User: The target is a pyrroline-5-carboxylate reductase from Bacillaceae: MQELFNTIGLTTNVEEYQLDAVTGLSGSGPAYIYYLVEAMEKSAAEIGLEKQTAKQLIIQTLFGAAEMLSKSDKEPAQLRFEVTSPGGTTEAGISILEQHGVQTAFVSCIKEATAQSKRLGQLFGDELATANRPL
The starting minibinder is: QFKRRRVRTKSGRTWLILAAPEQFGLYEIRIRDLSDESGRPSYYVILVVAFSEEELDRILDRIEELIN

Folding the sequences together gives this model.
């Protein structure tokens, strides 16, 4: 079945207790990306880019990064290292993200979304169980 | 609220398809064989893009065809 469902979209098989983790990671995942894009749009305005130009550059950056992650067998850290020259612009920018603990914030964000999904599932467990029952 | 379909296949198995509430054009579709008696319920989780309810319904219809 998984091979057939992969013709529709990216498909994984998980046990019921794993559904909250899937929600926290990829169910809510688009919101984390939109939040990042909001920051990029604000930054683009402050550094003097026209709004429509900035939107096009941001969207193409997301496509290019996602394509590279999908097609490469390299870990994301290695991909980032390969575009980070010593004393370069990428190194300078990443150093600021590291100073602000941005990776830790993303980890905590996804863990909290997972925990909230679990809390909501426990509060509404009867509704989900009813949906699964034979008529 | 989840969009819900219950499908009885030609083989006599019953499947449940749940589509999570709309989240900005990306949907998480949860699919479970209700006839599975393994004791550990599992789901196929499909991530799809749909920009209208009609497009989502077409995707759900295609899933039903694959289950049958």
């Amino acid at each position: 079945m998984q091979e057939l469902f992969n013709t529709i979209g990216l498909t994984t098989n998980v046990e019921e207790y794993q559904l909250d983790a899937v929600t926290g990671l990829s169910g809510s995942g688009p919101a984390y990306i939109y939040y990042l894009v909001e920051a990029m749009e604000k930054s683009a305005a402050e550094i003097g880019l026209e709004k429509q130009t900035a939107k096009q550059l941001i969207i193409q950056t997301l496509f290019g990064a996602a394509e590279m992650l999908s097609k490469s067998d390299k870990e994301p850290a290695q991909l980032r290292f390969e575009v980070t020259s010593p004393g370069g612009t990428t190194e300078a920018g990443i150093s600021i993200l590291e100073q602000h603990g941005v990776q830790t914030a993303f980890v905590s964000c996804i863990k909290e979304a997972t925990a909230q999904s679990k809390r909501l599932g426990q509060l509404f467990g009867d509704e989900l169980a009813t949906a699964n029952r034979p008529l | 609220q989840f969009k819900r379909r219950r499908v009885r296949t030609k083989s006599g198995r019953t499947w449940l398809i749940l589509a999570a509430p709309e989240q900005f054009g990306l949907y998480e579709i949860r699919i479970r064989d209700l006839s599975d008696e393994s004791g550990r319920p599992s789901y196929y989780v499909i991530l799809v893009v749909a920009f209208s309810e009609e497009e989502l319904d077409r995707i759900l219809d295609r899933i039903e065809e694959l289950i049958n």
Where do they meet?

Model: The binder's fourth strand pairs with the target's strand from L10 to E15, while the binder's helix lies against target L4, F5 and I8. Further contacts reach the target's helices around L19 and P30, and its tail near A131. Every structure and effect here is computed rather than measured.

User: I'll name binder residues first, then the target residues they touch. F2, in a loop, has no lasting contact. Is the F2Y variant predicted to bind worse than the start?

Model: No, it is about equivalent. The tyrosine rests against target F124 and E127, while binder R6 loses its hydrogen bond to the A131 backbone, so the changes may cancel. The start remains the working design.

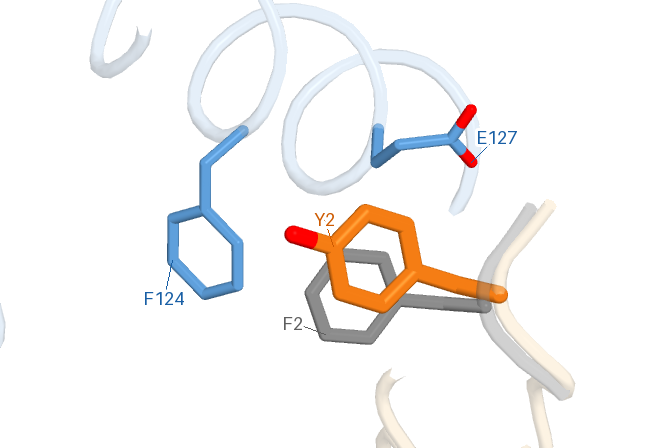
F2Y near target F124 and E127, with the old side chain gray, the new one orange and target residues blue. Throughout, dashed lines are the polar contacts of just the one model drawn; the discussion ignores those that don't recur across predictions.

User: Y44, on the fourth strand, lies against M1, Q2, F5, T11 and N13. L66, on the helix, touches L4, F5 and I8. What happens to binding in Y44G/L66Y?

Model: It likely falls sharply, and no reliable pose emerges. Glycine removes a broad aromatic contact and favors strands poorly, while tyrosine may crowd the leucine's place. Either could be responsible, and neither is kept.

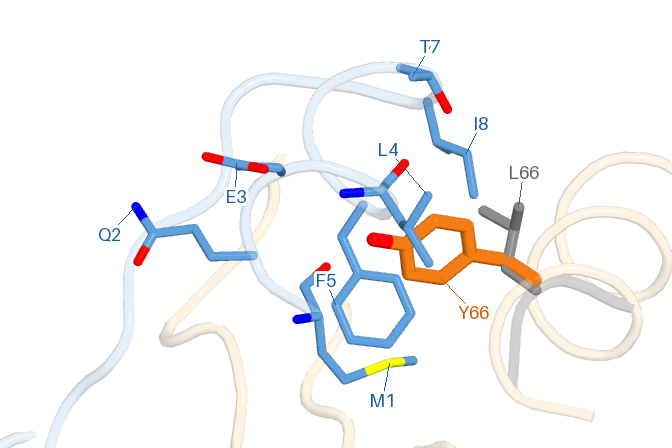
L66Y laid onto the earlier pose, near target L4, F5 and I8.

User: Loop residue L34 touches N132, and I46 on the fourth strand meets F5, I8, G9 and T11. How does L34P/I46V alter recognition?

Model: Predicted recognition is essentially unchanged, so the working design stands. The proline has no steady partner, and the shorter valine loses I8 but holds the rest. New contacts from binder F2 and L16 to target L123, F124 and E127 may offset these losses and some broken polar bonds.

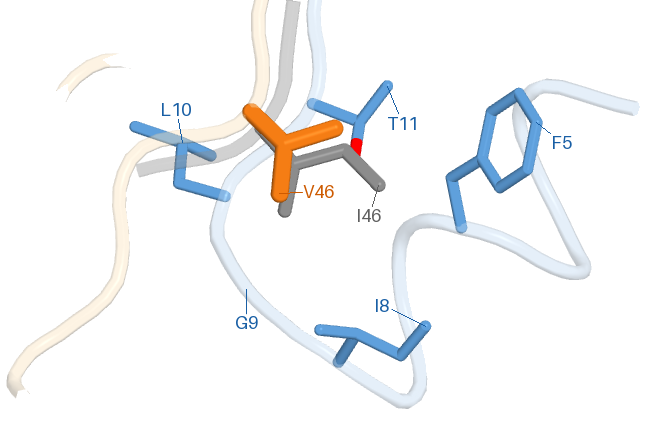
I46V beside target F5, I8, G9 and T11.

User: On the helix, R62 leans on I8, and L66 on L4, F5 and I8. Claim: R62K/L66I is a better binder than the working design. Agree or disagree?

Model: Disagree; it is modelled as about equal and is set aside. The lysine only grazes I8, but isoleucine keeps all three of leucine's partners, suggesting that a similar hydrophobic side chain serves there.

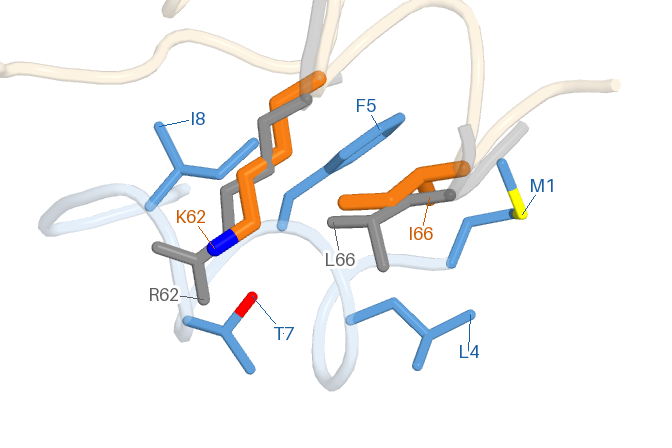
R62K/L66I near target L4, F5 and I8.

User: P41, just before the fourth strand, rests on E16 and shares a backbone hydrogen bond with it. L66 still covers L4, F5 and I8. Would the binder bind better or worse after P41R/L66P?

Model: Worse, by the prediction, with no trustworthy pose, so the pair is dropped. Proline lacks the amide hydrogen that a helix needs and may distort this one, though the pairing leaves the cause uncertain.

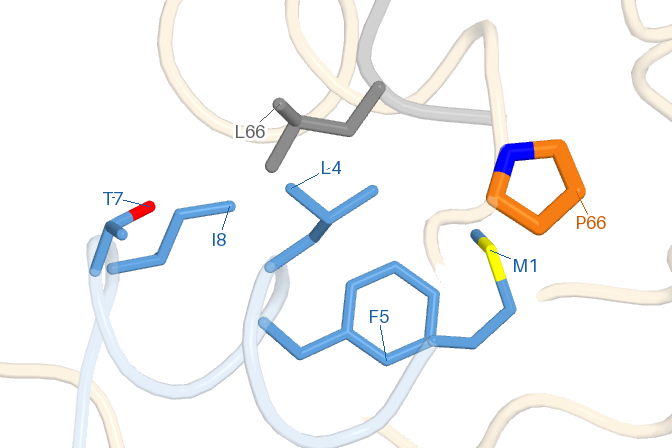
L66P laid onto the earlier pose, near target L4, F5 and I8.

User: Loop residue R40 just brushes E15. If the binder carried R40E, would binding get stronger?

Model: No, it is expected to stay about the same. The glutamate sits near the like charge of target E15, but a loop may be flexible enough to tolerate that. R40 stays.

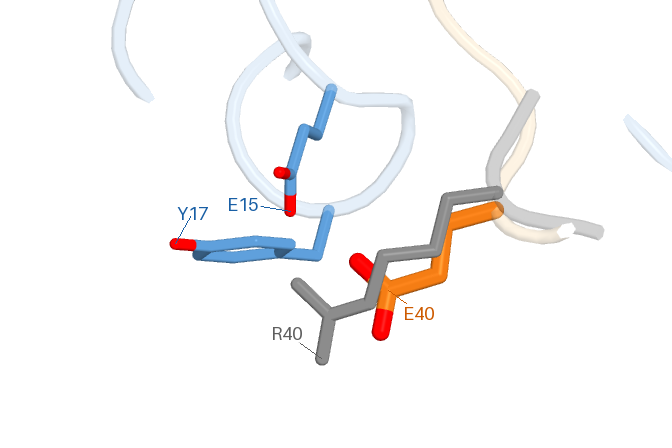
R40E near target E15 and Y17.

User: P41 has its contacts with E16, and V48 on the fourth strand touches I8. Is P41R/V48T predicted to be worse than the working design?

Model: No, it is better, and both substitutions carry forward. The arginine keeps the backbone bond and forms a salt bridge with target E16, as binder R32 loses its own. The threonine hydrogen-bonds to the I8 backbone, and binder S42 gains a bond to E15. The credit cannot be divided, but this result points to L66P as the earlier problem.

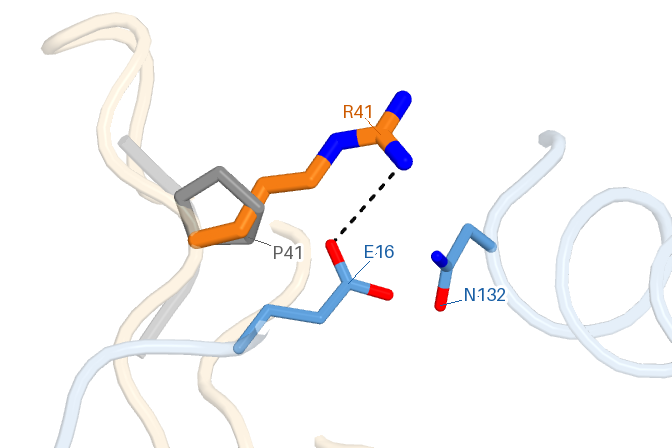
P41R near target E16 and N132.

User: I31, on the third strand, touches F5. What happens to binding in the I31V variant?

Model: It likely goes up, and V31 joins the working design. Valine touches the same target F5, so the contacts don't explain the gain. One methyl group fewer may simply fit more easily.

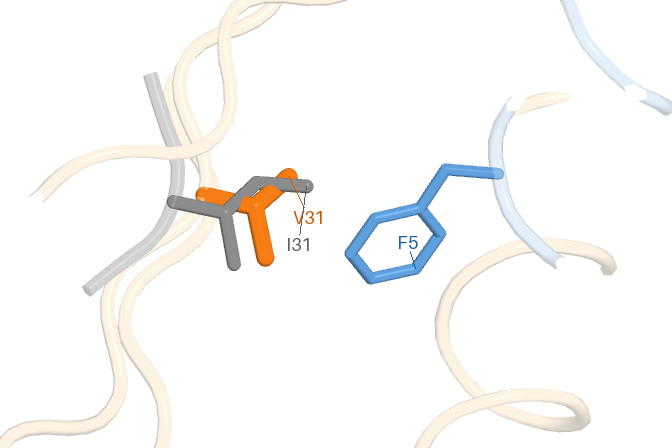
I31V beside target F5.

User: I67, near the end of the helix, lies against M1 and F5. How does I67W alter recognition?

Model: Predicted recognition worsens greatly, so I67 stays. Tryptophan reaches the same two residues, while binder W15 loses M1. Its large ring may disturb the fit around the target's first helix, even though new contacts appear elsewhere.

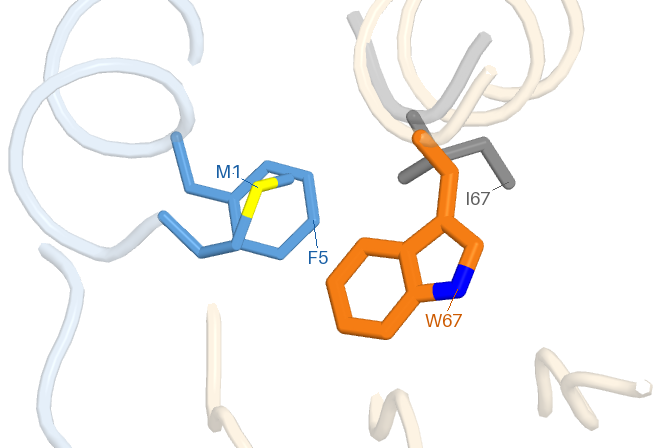
I67W beside target M1 and F5.

User: Y43, on the fourth strand, makes backbone hydrogen bonds to N13 and V14 and touches E16, L19 and A131. Claim: Y43W binds better. Agree or disagree?

Model: Disagree; the prediction is about equal, and Y43 remains. Tryptophan preserves the backbone bonds and the E16 and L19 contacts, swaps A131 for L128, and hydrogen-bonds to E16. There seems to be room for either ring.

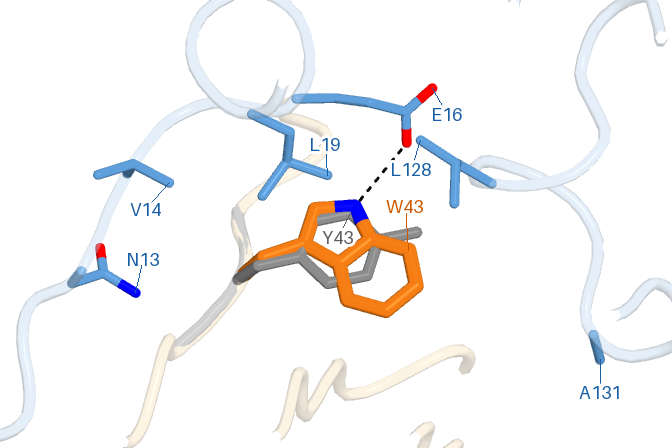
Y43W among target N13, V14, E16, L19, L128 and A131.

User: Neither E22 on the second strand nor F51 in a loop has a steady partner. Would binding be better or worse after E22I/F51Y?

Model: Better, as modelled, and both are adopted. The isoleucine settles on target G27 and P30, while the tyrosine stays out of contact. Binder Q23 takes over P30 from binder L26 and hydrogen-bonds to Y34. That nonpolar patch plausibly prefers isoleucine to glutamate, though E22I is not tested alone.

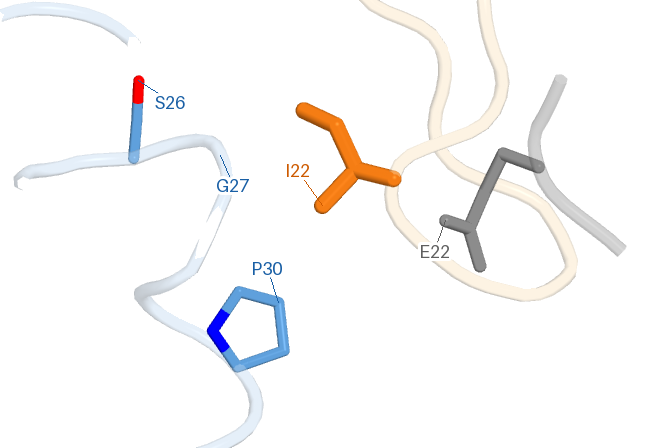
E22I near target S26, G27 and P30, with the old binder laid onto the new pose.

User: Q23 now has those P30 and Y34 contacts, and L47 on the fourth strand pairs its backbone with L10. If the binder carried Q23S/L47E, would binding get stronger?

Model: No, it is predicted to weaken markedly, so both are discarded. Serine loses both partners, and binder I22 slips off P30. The glutamate keeps the pairing and hydrogen-bonds to target S26 and the G27 backbone, but those bonds may not repay the cost of burying a charge.

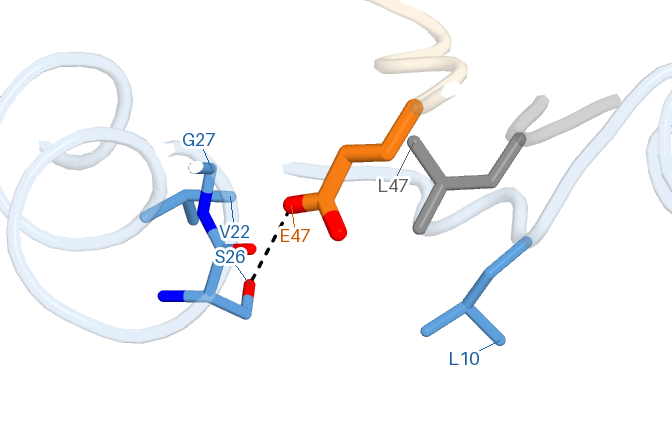
L47E near target L10, V22, S26 and G27.

User: R41 has its backbone bond and salt bridge to E16, and L47 its bond to L10. Is R41K/L47Q predicted to bind worse than the working design?

Model: Yes, it is worse, and neither is retained. All those bonds survive, though binder I22 loses G27. A polar residue at 47 again accompanies a decline, which hints at a hydrophobic preference, but the lysine could also contribute.

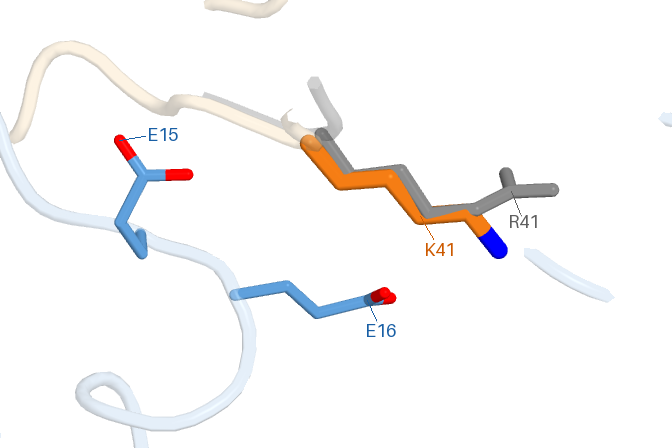
R41K near target E15 and E16.

User: On the fourth strand, S42 hydrogen-bonds to E15, and V45 pairs its backbone with T12. What happens to binding in S42N/V45R?

Model: It likely drops steeply, leaving no dependable pose, and the pair is rejected. A long, charged arginine may fit badly near target V14, L19 and V22 and disrupt the strand pairing. The asparagine cannot be ruled out.

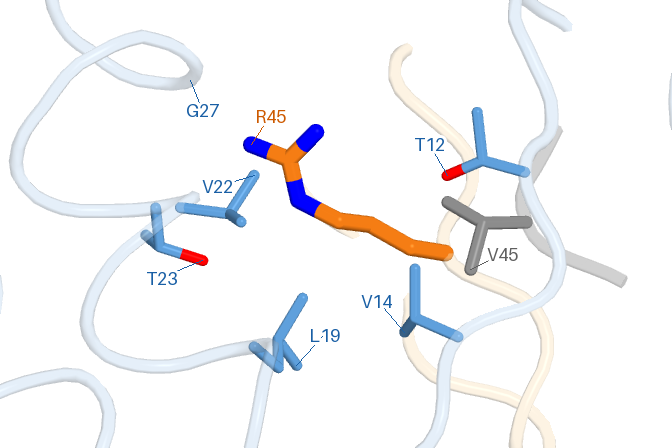
V45R laid onto the earlier pose, near target T12, V14, L19, V22 and T23.

User: F2 still lacks a steady contact, and L47 still pairs with L10. How does F2Y/L47M alter recognition?

Model: Predicted recognition improves, and this becomes the working design. The tyrosine touches target A131, and methionine keeps the backbone bond while reaching S26. Flexible and nonpolar, it fits the suspected preference at 47. F2Y alone changed little, which suggests L47M matters more, although that comparison used a different background.

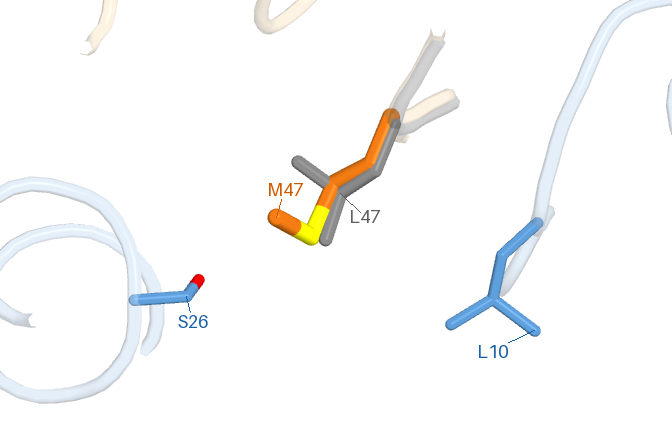
L47M beside target L10 and S26.

User: V49 on the fourth strand has no steady partner, and I59 on the helix grazes I8. Claim: V49R/I59H is a better binder. Agree or disagree?

Model: Disagree; it is computed to be about equal and is not taken up. The arginine finds no partner either. Histidine settles against target I8 as binder L66 loses it, perhaps an even trade.

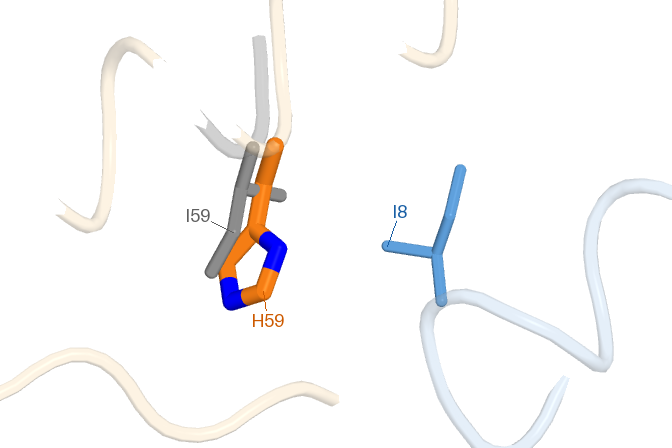
I59H beside target I8.

User: On the second strand, P21 brushes L135, and I22 sits on G27 and P30. Would binding be better or worse after P21W/I22A?

Model: Worse, the prediction says, so P21 and I22 remain. Tryptophan still only skims target L135, and alanine touches L135 instead of G27 and P30. Uncovering that patch is a plausible cause, though replacing the proline could also reshape the strand.

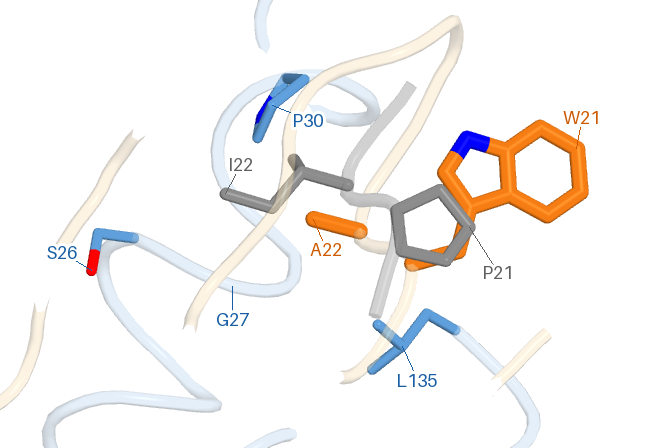
P21W/I22A near target S26, G27, P30 and L135.

User: S42 hydrogen-bonds to E15, and I59 is barely in reach of I8. If the binder carried S42T/I59H, would binding get stronger?

Model: No, predicted binding stays about the same, and the working design holds. Threonine touches target E15 without the hydrogen bond, and histidine again gains I8 while binder L66 loses it. The serine's bond appears dispensable here.

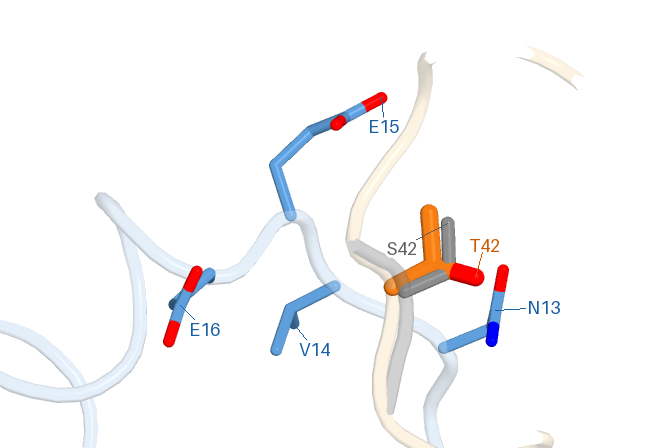
S42T near target N13, V14, E15 and E16.

User: Which design is best overall, and what does this target want?

Model: The best carries F2Y/E22I/I31V/P41R/L47M/V48T/F51Y and is predicted to bind far better than the start, with a confidently modelled interface: QYKRRRVRTKSGRTWLILAAPIQFGLYEIRVRDLSDESGRRSYYVIMTVAYSEEELDRILDRIEELIN

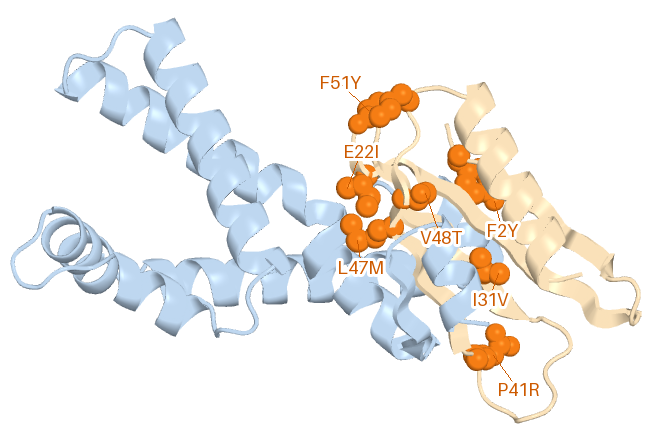
The final complex, with the target pale blue, the binder pale orange and side chains that differ from the start as orange spheres.

The predictions favor a binder strand, positions 41 to 47, paired with target L10 to E16. They favor aromatics at 43 and 44, valine at 45, a nonpolar residue such as methionine at 47, arginine at 41 facing E16, and threonine at 48 bonding to the I8 backbone. Around target F5 and I8, they favor moderate aliphatic side chains at binder 31, 46, 66 and 67. Isoleucine at 22 and glutamine at 23 cover the target's G27, P30 and Y34 patch.

The clearest thing to avoid is tryptophan at 67. With less certainty, since these come in pairs, the predictions also disfavor proline or tyrosine at 66, glycine at 44, arginine at 45, polar residues at 47, and small side chains at 22 or 23.